Scientist: The target is a polyketide cyclase/dehydrase from Actinomycetes.

Target sequence: MWTTNYTQTTTAAPSAVWGALERLHSGTPLGPNSDAFELHGPFAVGTTLTITPQGQEPMQSTIVSLVADTTYADRTVFGDLELTFRHDLAPSADGGTTVTHTLIIDGPGSDDIGPELGPQISGDFPVAMAELLSAAEQSSE

Starting minibinder: MEELLREAEKLEKEYGIKIFILESREPGEYDALVNDLKGRNHWITIPASITPEEFRELVERILRRAAQ

Computed backbone of the complex, before any changes:
């Protein structure tokens, strides 16, 4: 297993951040850098989704964790590996939110390939986080 | 696979990119990730029968689209 994360804070409440996460994964882009999502059922564990990054072939993922206002994760397959993209929302004392994006690479040989593969996959986390938090803050106005 | 990995290594050096190729869970396919010069990830599934020349053309097409 190999993992990395990226954390930022926002003045937006957890419910506002959650609303933005749900809109994005339900197919509403949050900004010019958003992947296109197509949700193939309810926003719930077990629902599959198609993710189409800009200018790329679509890829498939499955929601594996969903606790409203708290945790969302989806998982995709790459070779014999499983790639989990997790978002954790923690309320801060001032009414805002600490948001953590986590990539988990698991499966055969993940300890060996993860240090090279992982940074390539997680390289856009700062941009994706900035769009998410901007959307959450706008909806909080 | 070995010929394909050698072609991928050439492309990585020529373009300054990263390419990962793994056997897919689907028989007769490979899963590939191409990280472009802007740090964007291109996820593709390719037939295991793909020739190195075909793979090069595919990667170069991806890079041209990403530069637009």
């Amino acid at each position: 297993m190999w993992t990395t994360n990226y954390t930022q804070t926002t003045t937006a409440a957890p419910s506002a951040v959650w609303g933005a996460l749900e809109r994005l994964h339900s197919g509403t882009p949050l900004g010019p850098n958003s992947d296109a999502f197509e949700l193939h059922g309810p926003f719930a564990v077990g629902t599959t989704l198609t993710i189409t990054p800009q200018g790329q072939e679509p890829m498939q993922s499955t929601i594996v964790s969903l606790v409203a206002d708290t945790t969302y994760a989806d998982r995709t397959v790459f070779g014999d590996l499983e790639l989990t993209f997790r978002h954790d929302l923690a309320p801060s004392a001032d009414g805002g939110t600490t948001v953590t994006h986590t990539l988990i690479i698991d499966g055969p040989g993940s300890d060996d390939i993860g240090p090279e593969l992982g940074p390539q996959i997680s390289g856009d986390f700062p941009v994706a986080m900035a769009e998410l938090l901007s959307a959450a803050e706008q909806s909080s106005e | 696979m070995e010929e394909l990995l050698r072609e991928a290594e050439k492309l990585e050096k020529e373009y300054g990119i990263k390419i990962f190729i793994l056997e897919s869970r689907e028989p007769g396919e490979y899963d590939a990730l191409v990280n472009d010069l802007k740090g964007r990830n291109h996820w593709i599934t390719i037939p295991a029968s793909i020739t190195p020349e075909e793979f090069r053309e595919l990667v170069e097409r991806i890079l041209r689209r990403a530069a637009q």

Colleague: Every effect described here rests on a prediction model's rating of the interface, so structures and outcomes are computed, not measured.

Scientist: The first trial changes the binder's Glu29 to Leu and Leu33 to Met. What happens?

Colleague: It scores above the start and becomes the working design. Position 29 has no steady contact either way. On the second strand, Met33 keeps leucine's packing against the target's Phe78 but trades Ile121 for Gln120. A flexible side chain may suit that spot, though neither substitution is isolated.

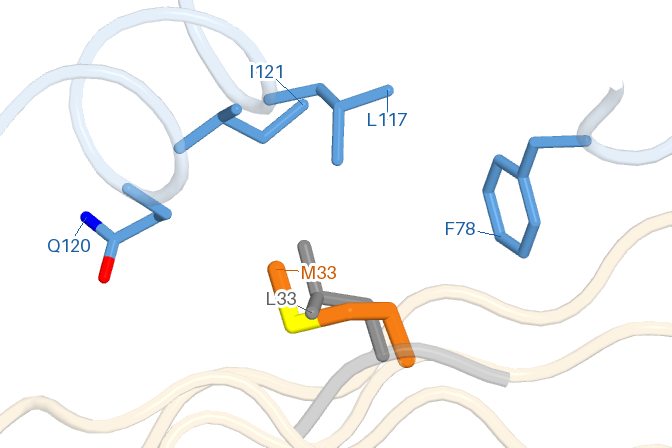
Leu33 to Met near the target's Phe78, Gln120 and Ile121, with the old side chain gray, the new one orange and target residues blue. Throughout, dashed lines are the polar contacts of just the one model drawn; the discussion ignores those that don't recur across predictions.

Scientist: What about Phe20 to Thr, Ser24 to Thr and Ala32 to Ile?

Colleague: That is predicted to bind worse than the working design. Phe20, on the first strand, spans the target's Phe78, Ile113, Glu116, Leu117 and Gln120, whereas threonine reaches only Leu117. Positions 24 and 32 stay marginal, so losing the ring is the likeliest cause.

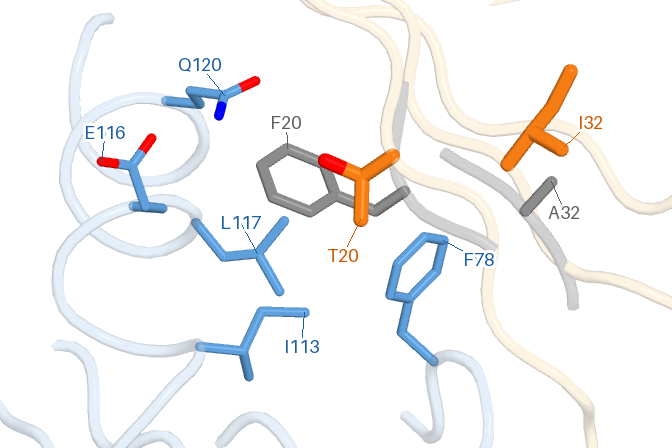
Phe20 to Thr and Ala32 to Ile, with the target's Phe78, Ile113 and Leu117.

Scientist: And Phe20 to Tyr, Glu23 to His and Arg40 to Gln?

Colleague: It scores far below the working design, with no reliable placement on the target. Glu23 and Arg40 only graze the surface. Tyrosine's hydroxyl may fit poorly in the largely greasy patch that Phe20 covers.

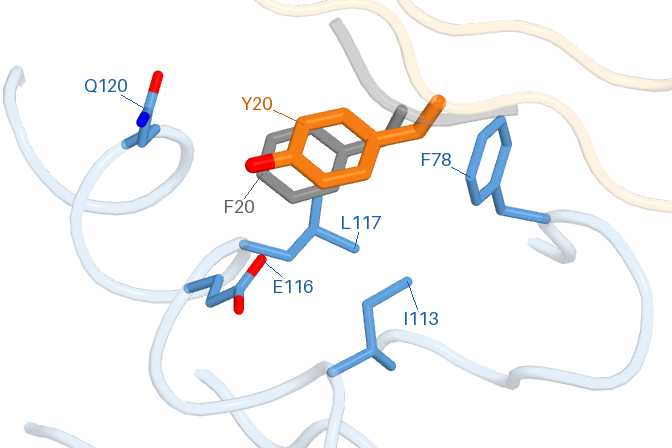
Phe20 to Tyr beside the target's Phe78, Ile113 and Leu117.

Scientist: How do Ala32 to Gly and His42 to Trp fare?

Colleague: They are expected to reduce affinity sharply, and the binding mode becomes uncertain. Ala32 only brushes the target's Phe78, while His42, on the third strand, rests against its Gln56. Glycine could loosen the second strand, but the pair leaves the cause open.

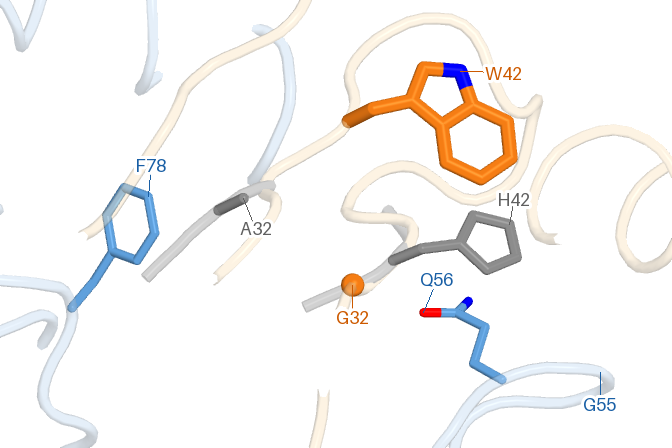
His42 to Trp and Ala32 to Gly, overlaid on the earlier pose, with the target's Gln56 and Phe78.

Scientist: What does His42 to Trp do alone?

Colleague: It scores below the working design. Tryptophan still lies against the target's Gln56, and the binder's Asn35 gains a hydrogen bond, so the contacts don't explain the drop. The milder loss does suggest that Gly32 contributed to the previous result.

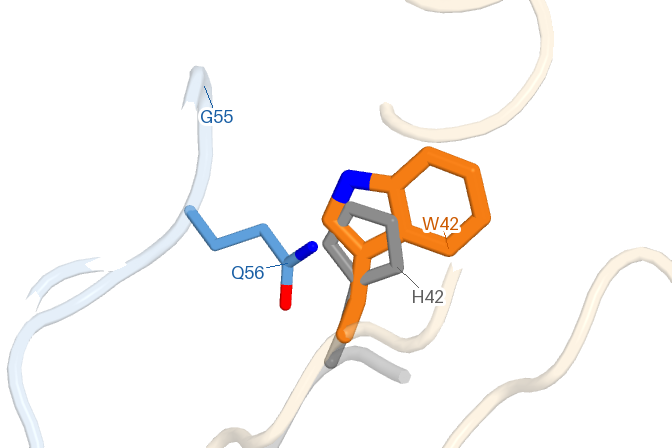
His42 to Trp beside the target's Gly55 and Gln56.

Scientist: Suppose we change Phe20 to Tyr and Asn41 to Gly?

Colleague: Predicted binding is much worse, with no dependable pose. Asn41 normally hydrogen bonds through its backbone to the target's Gln56 and also bonds to the backbone of Gln120. Glycine might disturb that, but Tyr20 is suspect too, since both variants carrying it lose their placement.

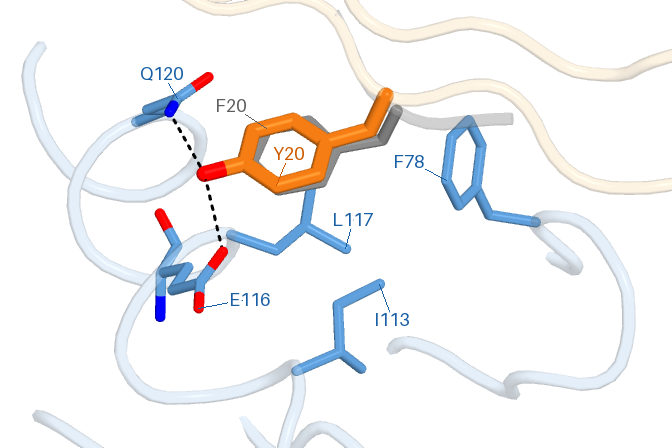
Phe20 to Tyr among the target's Phe78, Ile113 and Leu117.

Scientist: What about Pro27 to Glu, Asn35 to Thr and His42 to Trp?

Colleague: Together they are expected to enhance affinity, and all three enter the working design. Position 27, in a loop, makes no lasting contact. Where Asn35 skimmed the target's Gln120, Thr35 packs and hydrogen bonds, and the binder's Leu37 joins it there. Trp42 adds a hydrogen bond to the target's Gly55 backbone. Since Trp42 alone scores lower, the gain seems to need one or both companions.

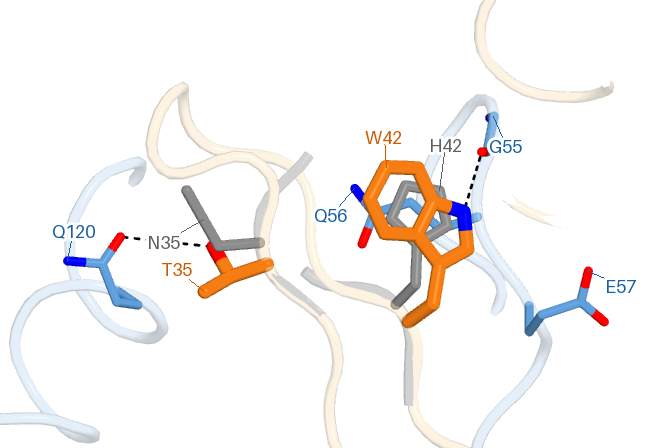
His42 to Trp and Asn35 to Thr, with the target's Gly55, Gln56 and Gln120.

Scientist: And Ala32 to Ser with Gly39 to Ile?

Colleague: This scores below the new working design. Ser32 stays marginal, and position 39 loses its faint touch on the target's Gln56. The contacts of Leu37 with Gln120 and Trp42 with Gly55 also disappear, perhaps because replacing glycine reshapes the start of the third strand.

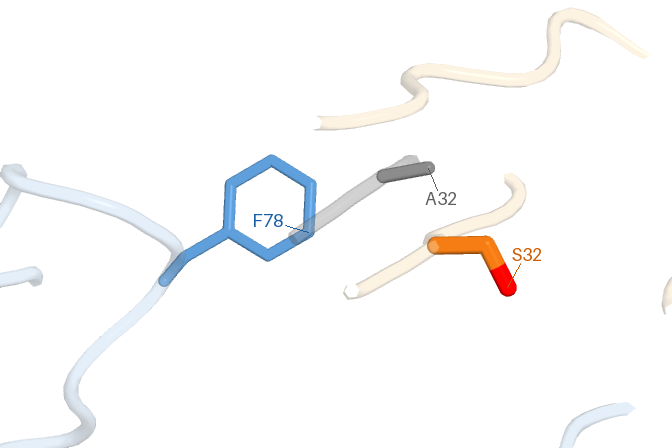
Ala32 to Ser beside the target's Phe78.

Scientist: How about Arg25 to Lys, Asp31 to Ile and Met33 to Phe?

Colleague: They are predicted to bind far worse, without a credible docked arrangement. Arg25, in a loop, lies against the target's Val77 and forms a salt bridge with Glu82, and both it and Asp31 hydrogen bond to the target's Gly79 backbone. Isoleucine's side chain cannot make such a bond, and Phe33 might crowd the target's Phe78. Any of the three could be responsible.

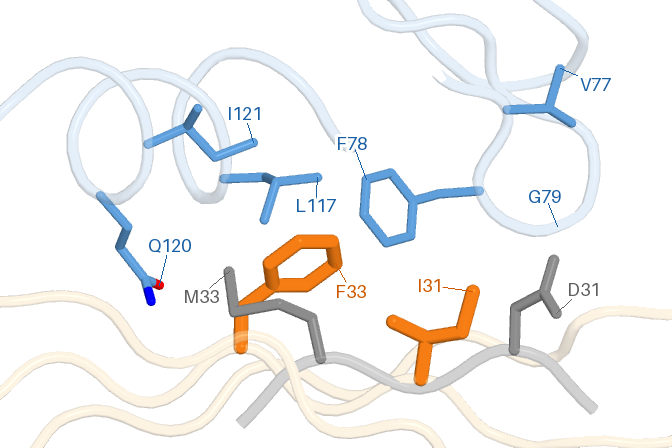
Met33 to Phe and Asp31 to Ile, with the target's Phe78 and Gly79.

Scientist: What comes of Met33 to Leu, Trp42 to Thr and Ile44 to Tyr?

Colleague: The score falls far below the working design's. Leu33 picks up the target's Ile121, but Thr42 lacks the bond to Gly55. Tyr44 presses on the target's Glu57, which Ile44 hardly reached, and a salt bridge from the binder's Arg65 to Glu57 disappears. Those lost polar contacts may outweigh the added packing.

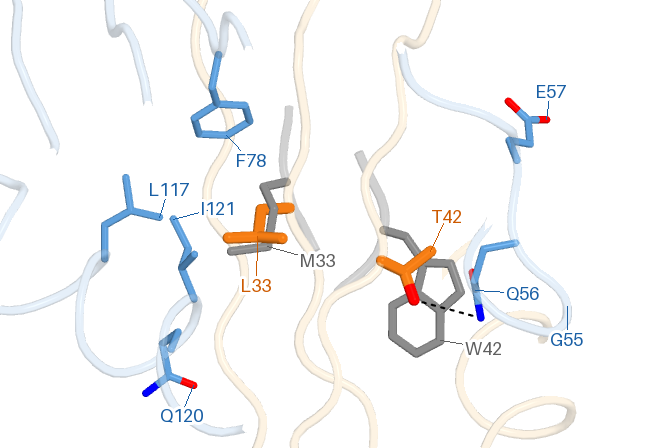
Met33 to Leu and Trp42 to Thr, with the target's Gly55, Gln56, Phe78 and Ile121.

Scientist: And Thr35 to Asn, Leu37 to Glu and Asn41 to Ser?

Colleague: Expected affinity is reduced. All three give up something at the target's Gln120: position 35 a hydrogen bond, 37 its packing, and 41 a bond to the backbone. Arg65 also loses its salt bridge. These losses may add up, but none is isolated.

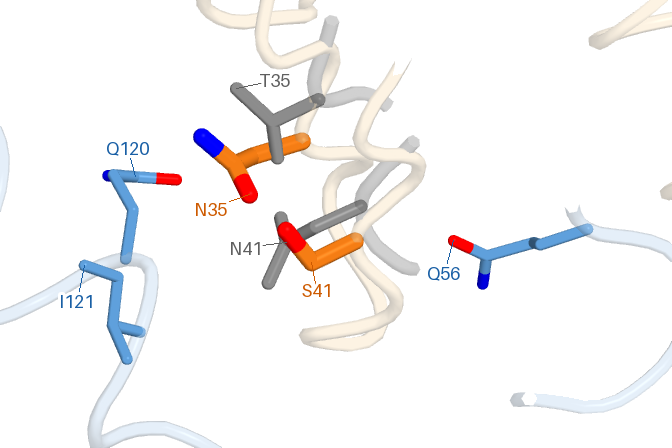
Asn41 to Ser and Thr35 to Asn, with the target's Gln56 and Gln120.

Scientist: What about Arg25 to Asp with Arg40 to Lys?

Colleague: That is predicted to bind worse. Position 40 loses only a glancing contact. Asp25, however, gives up both the bond to the target's Gly79 and the salt bridge with Glu82. A short acid is probably a poor match for that acidic loop region.

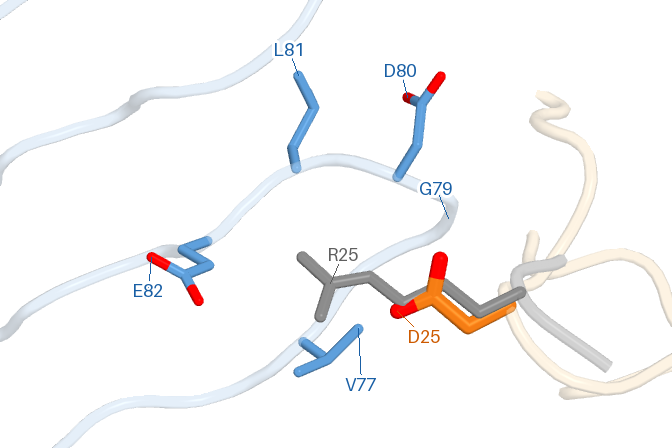
Arg25 to Asp near the target's Val77, Gly79 and Glu82.

Scientist: What does Leu22 to Ile do?

Colleague: It scores far below the working design, and no trustworthy pose emerges. Leu22, on the first strand, nestles against the target's Phe78, Gly79, Leu81 and Ile113. Isoleucine is just as greasy but branches nearer the backbone, so exact shape appears to matter.

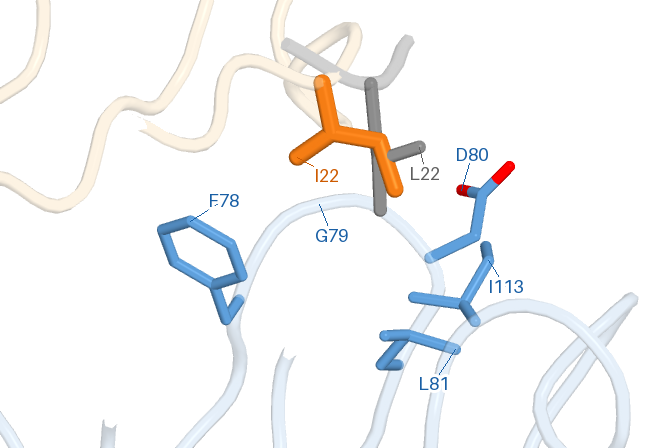
Leu22 to Ile among the target's Phe78, Gly79, Leu81 and Ile113.

Scientist: And Phe20 to Trp with Arg40 to Phe?

Colleague: They are expected to reduce affinity greatly. Trp20 meets the same target residues as phenylalanine, and Phe40 stays peripheral. Yet Trp42 loses its bond to the target's Gly55, and Arg65 its salt bridge. The larger ring may shift the binder, though Phe40 could contribute.

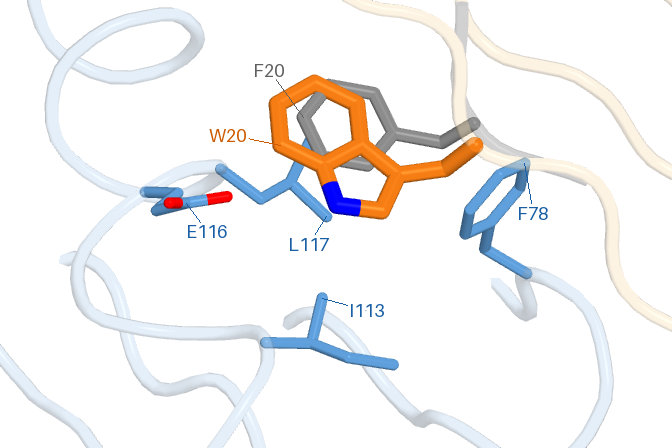
Phe20 to Trp against the target's Phe78, Ile113, Glu116 and Leu117.

Scientist: How does Arg65 to Phe fare?

Colleague: Predicted binding is much worse. This residue, on the binder's second helix, trades its salt bridge with the target's Glu57 for packing on Gly55, while Trp42 loses its bond there. The position seems to need a charged or hydrogen-bonding tip, which a plain ring lacks.

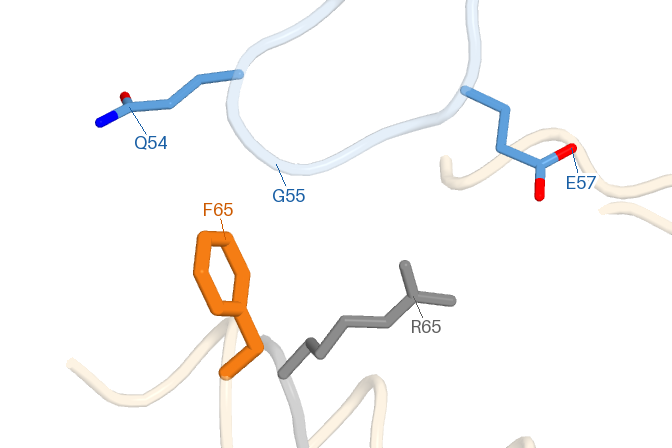
Arg65 to Phe near the target's Gly55 and Glu57.

Scientist: What about Asn41 to Asp?

Colleague: It scores above the working design and is carried forward. Asp41 keeps the backbone bond to the target's Gln56 but drops the one to Gln120, and the contacts that Thr35, Leu37 and Trp42 added earlier are partly lost. Meanwhile the binder's Lys18 and Phe20 gain packing on Gln120, and Met33 on Leu117. The binder may settle better against that target helix, though the contacts alone don't establish why.

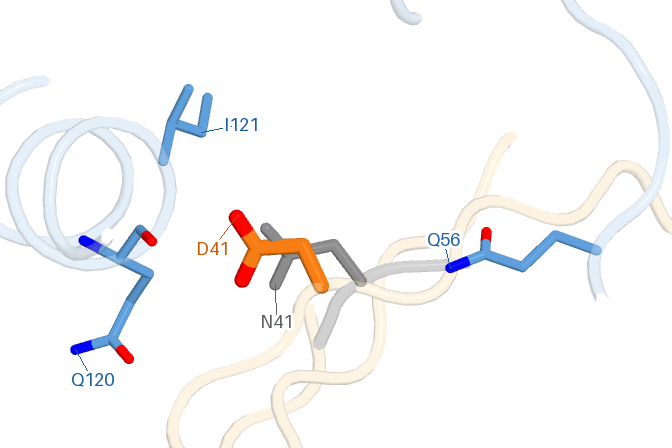
Asn41 to Asp, with the target's Gln56, Gln120 and Ile121.

Scientist: And Leu22 to Phe, Asp31 to Glu and Trp42 to Ile?

Colleague: That is predicted to bind far worse, with its placement unresolved. Phe22 may overfill leucine's site, Glu31 may be too long to bond to the target's Gly79, and Ile42 offers Gln56 no ring. Their effects can't be separated.

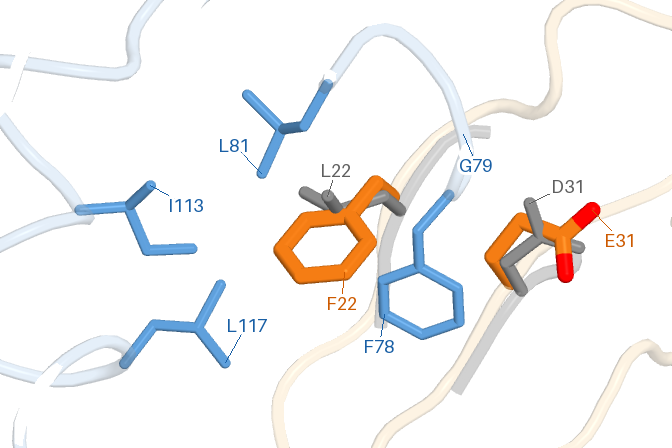
Leu22 to Phe and Asp31 to Glu, with the target's Phe78, Gly79 and Leu81.

Scientist: What does Arg40 to Gln do alone?

Colleague: It scores about level with the working design, so Arg40 stays. Glutamine hydrogen bonds to the backbone of the target's Gln54, which arginine only grazed, with no evident benefit. This also suggests that Gln40 was not the main problem when it accompanied Tyr20 and His23.

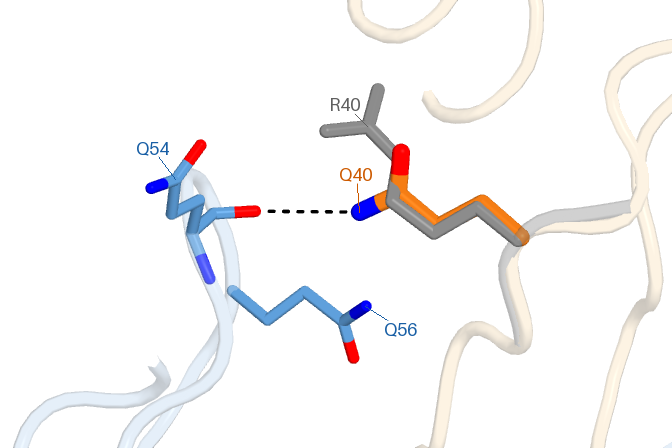
Arg40 to Gln beside the target's Gln54 and Gln56.

Scientist: Which design is best overall?

Colleague: The one carrying Pro27 to Glu, Glu29 to Leu, Leu33 to Met, Asn35 to Thr, Asn41 to Asp and His42 to Trp. It scores far above the start, with a confidently predicted interface.

Final sequence: MEELLREAEKLEKEYGIKIFILESREEGLYDAMVTDLKGRDWWITIPASITPEEFRELVERILRRAAQ

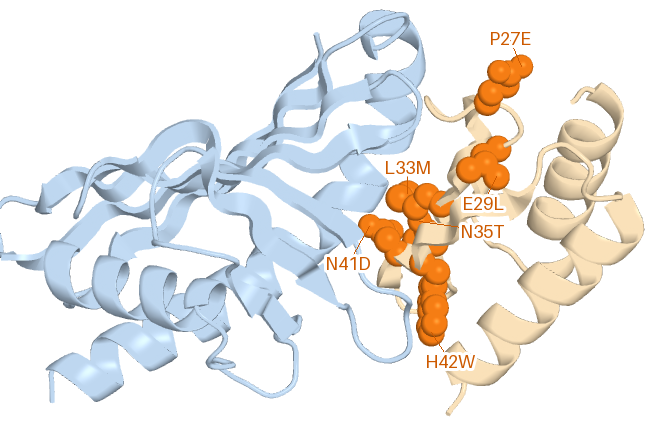
The final complex, with the target pale blue, the binder pale orange and side chains that differ from the start as orange spheres.

Scientist: So what does this target want from a binder?

Colleague: The predictions favor a closely fitted hydrophobic face over the target's Phe78 and the helix bearing Ile113, Leu117 and Ile121. The binder supplies it with Phe20, Leu22, Met33 and Trp43, although Trp43 is never varied.

Around that face, they favor polar anchors: Arg25 for the target's Glu82, Arg25 and Asp31 for its Gly79 backbone, and backbone bonds from Asp41 and Trp43 to its Gln56. Arg65 reaches the target's Gly55 backbone in the final model. Trp42 is favored only in combination, and position 40 tolerates glutamine.

The predictions argue against isoleucine at 22 and phenylalanine at 65. On less direct evidence, they also disfavor a smaller, larger or hydroxyl-bearing replacement for Phe20, an acid at 25 and glycine at 32.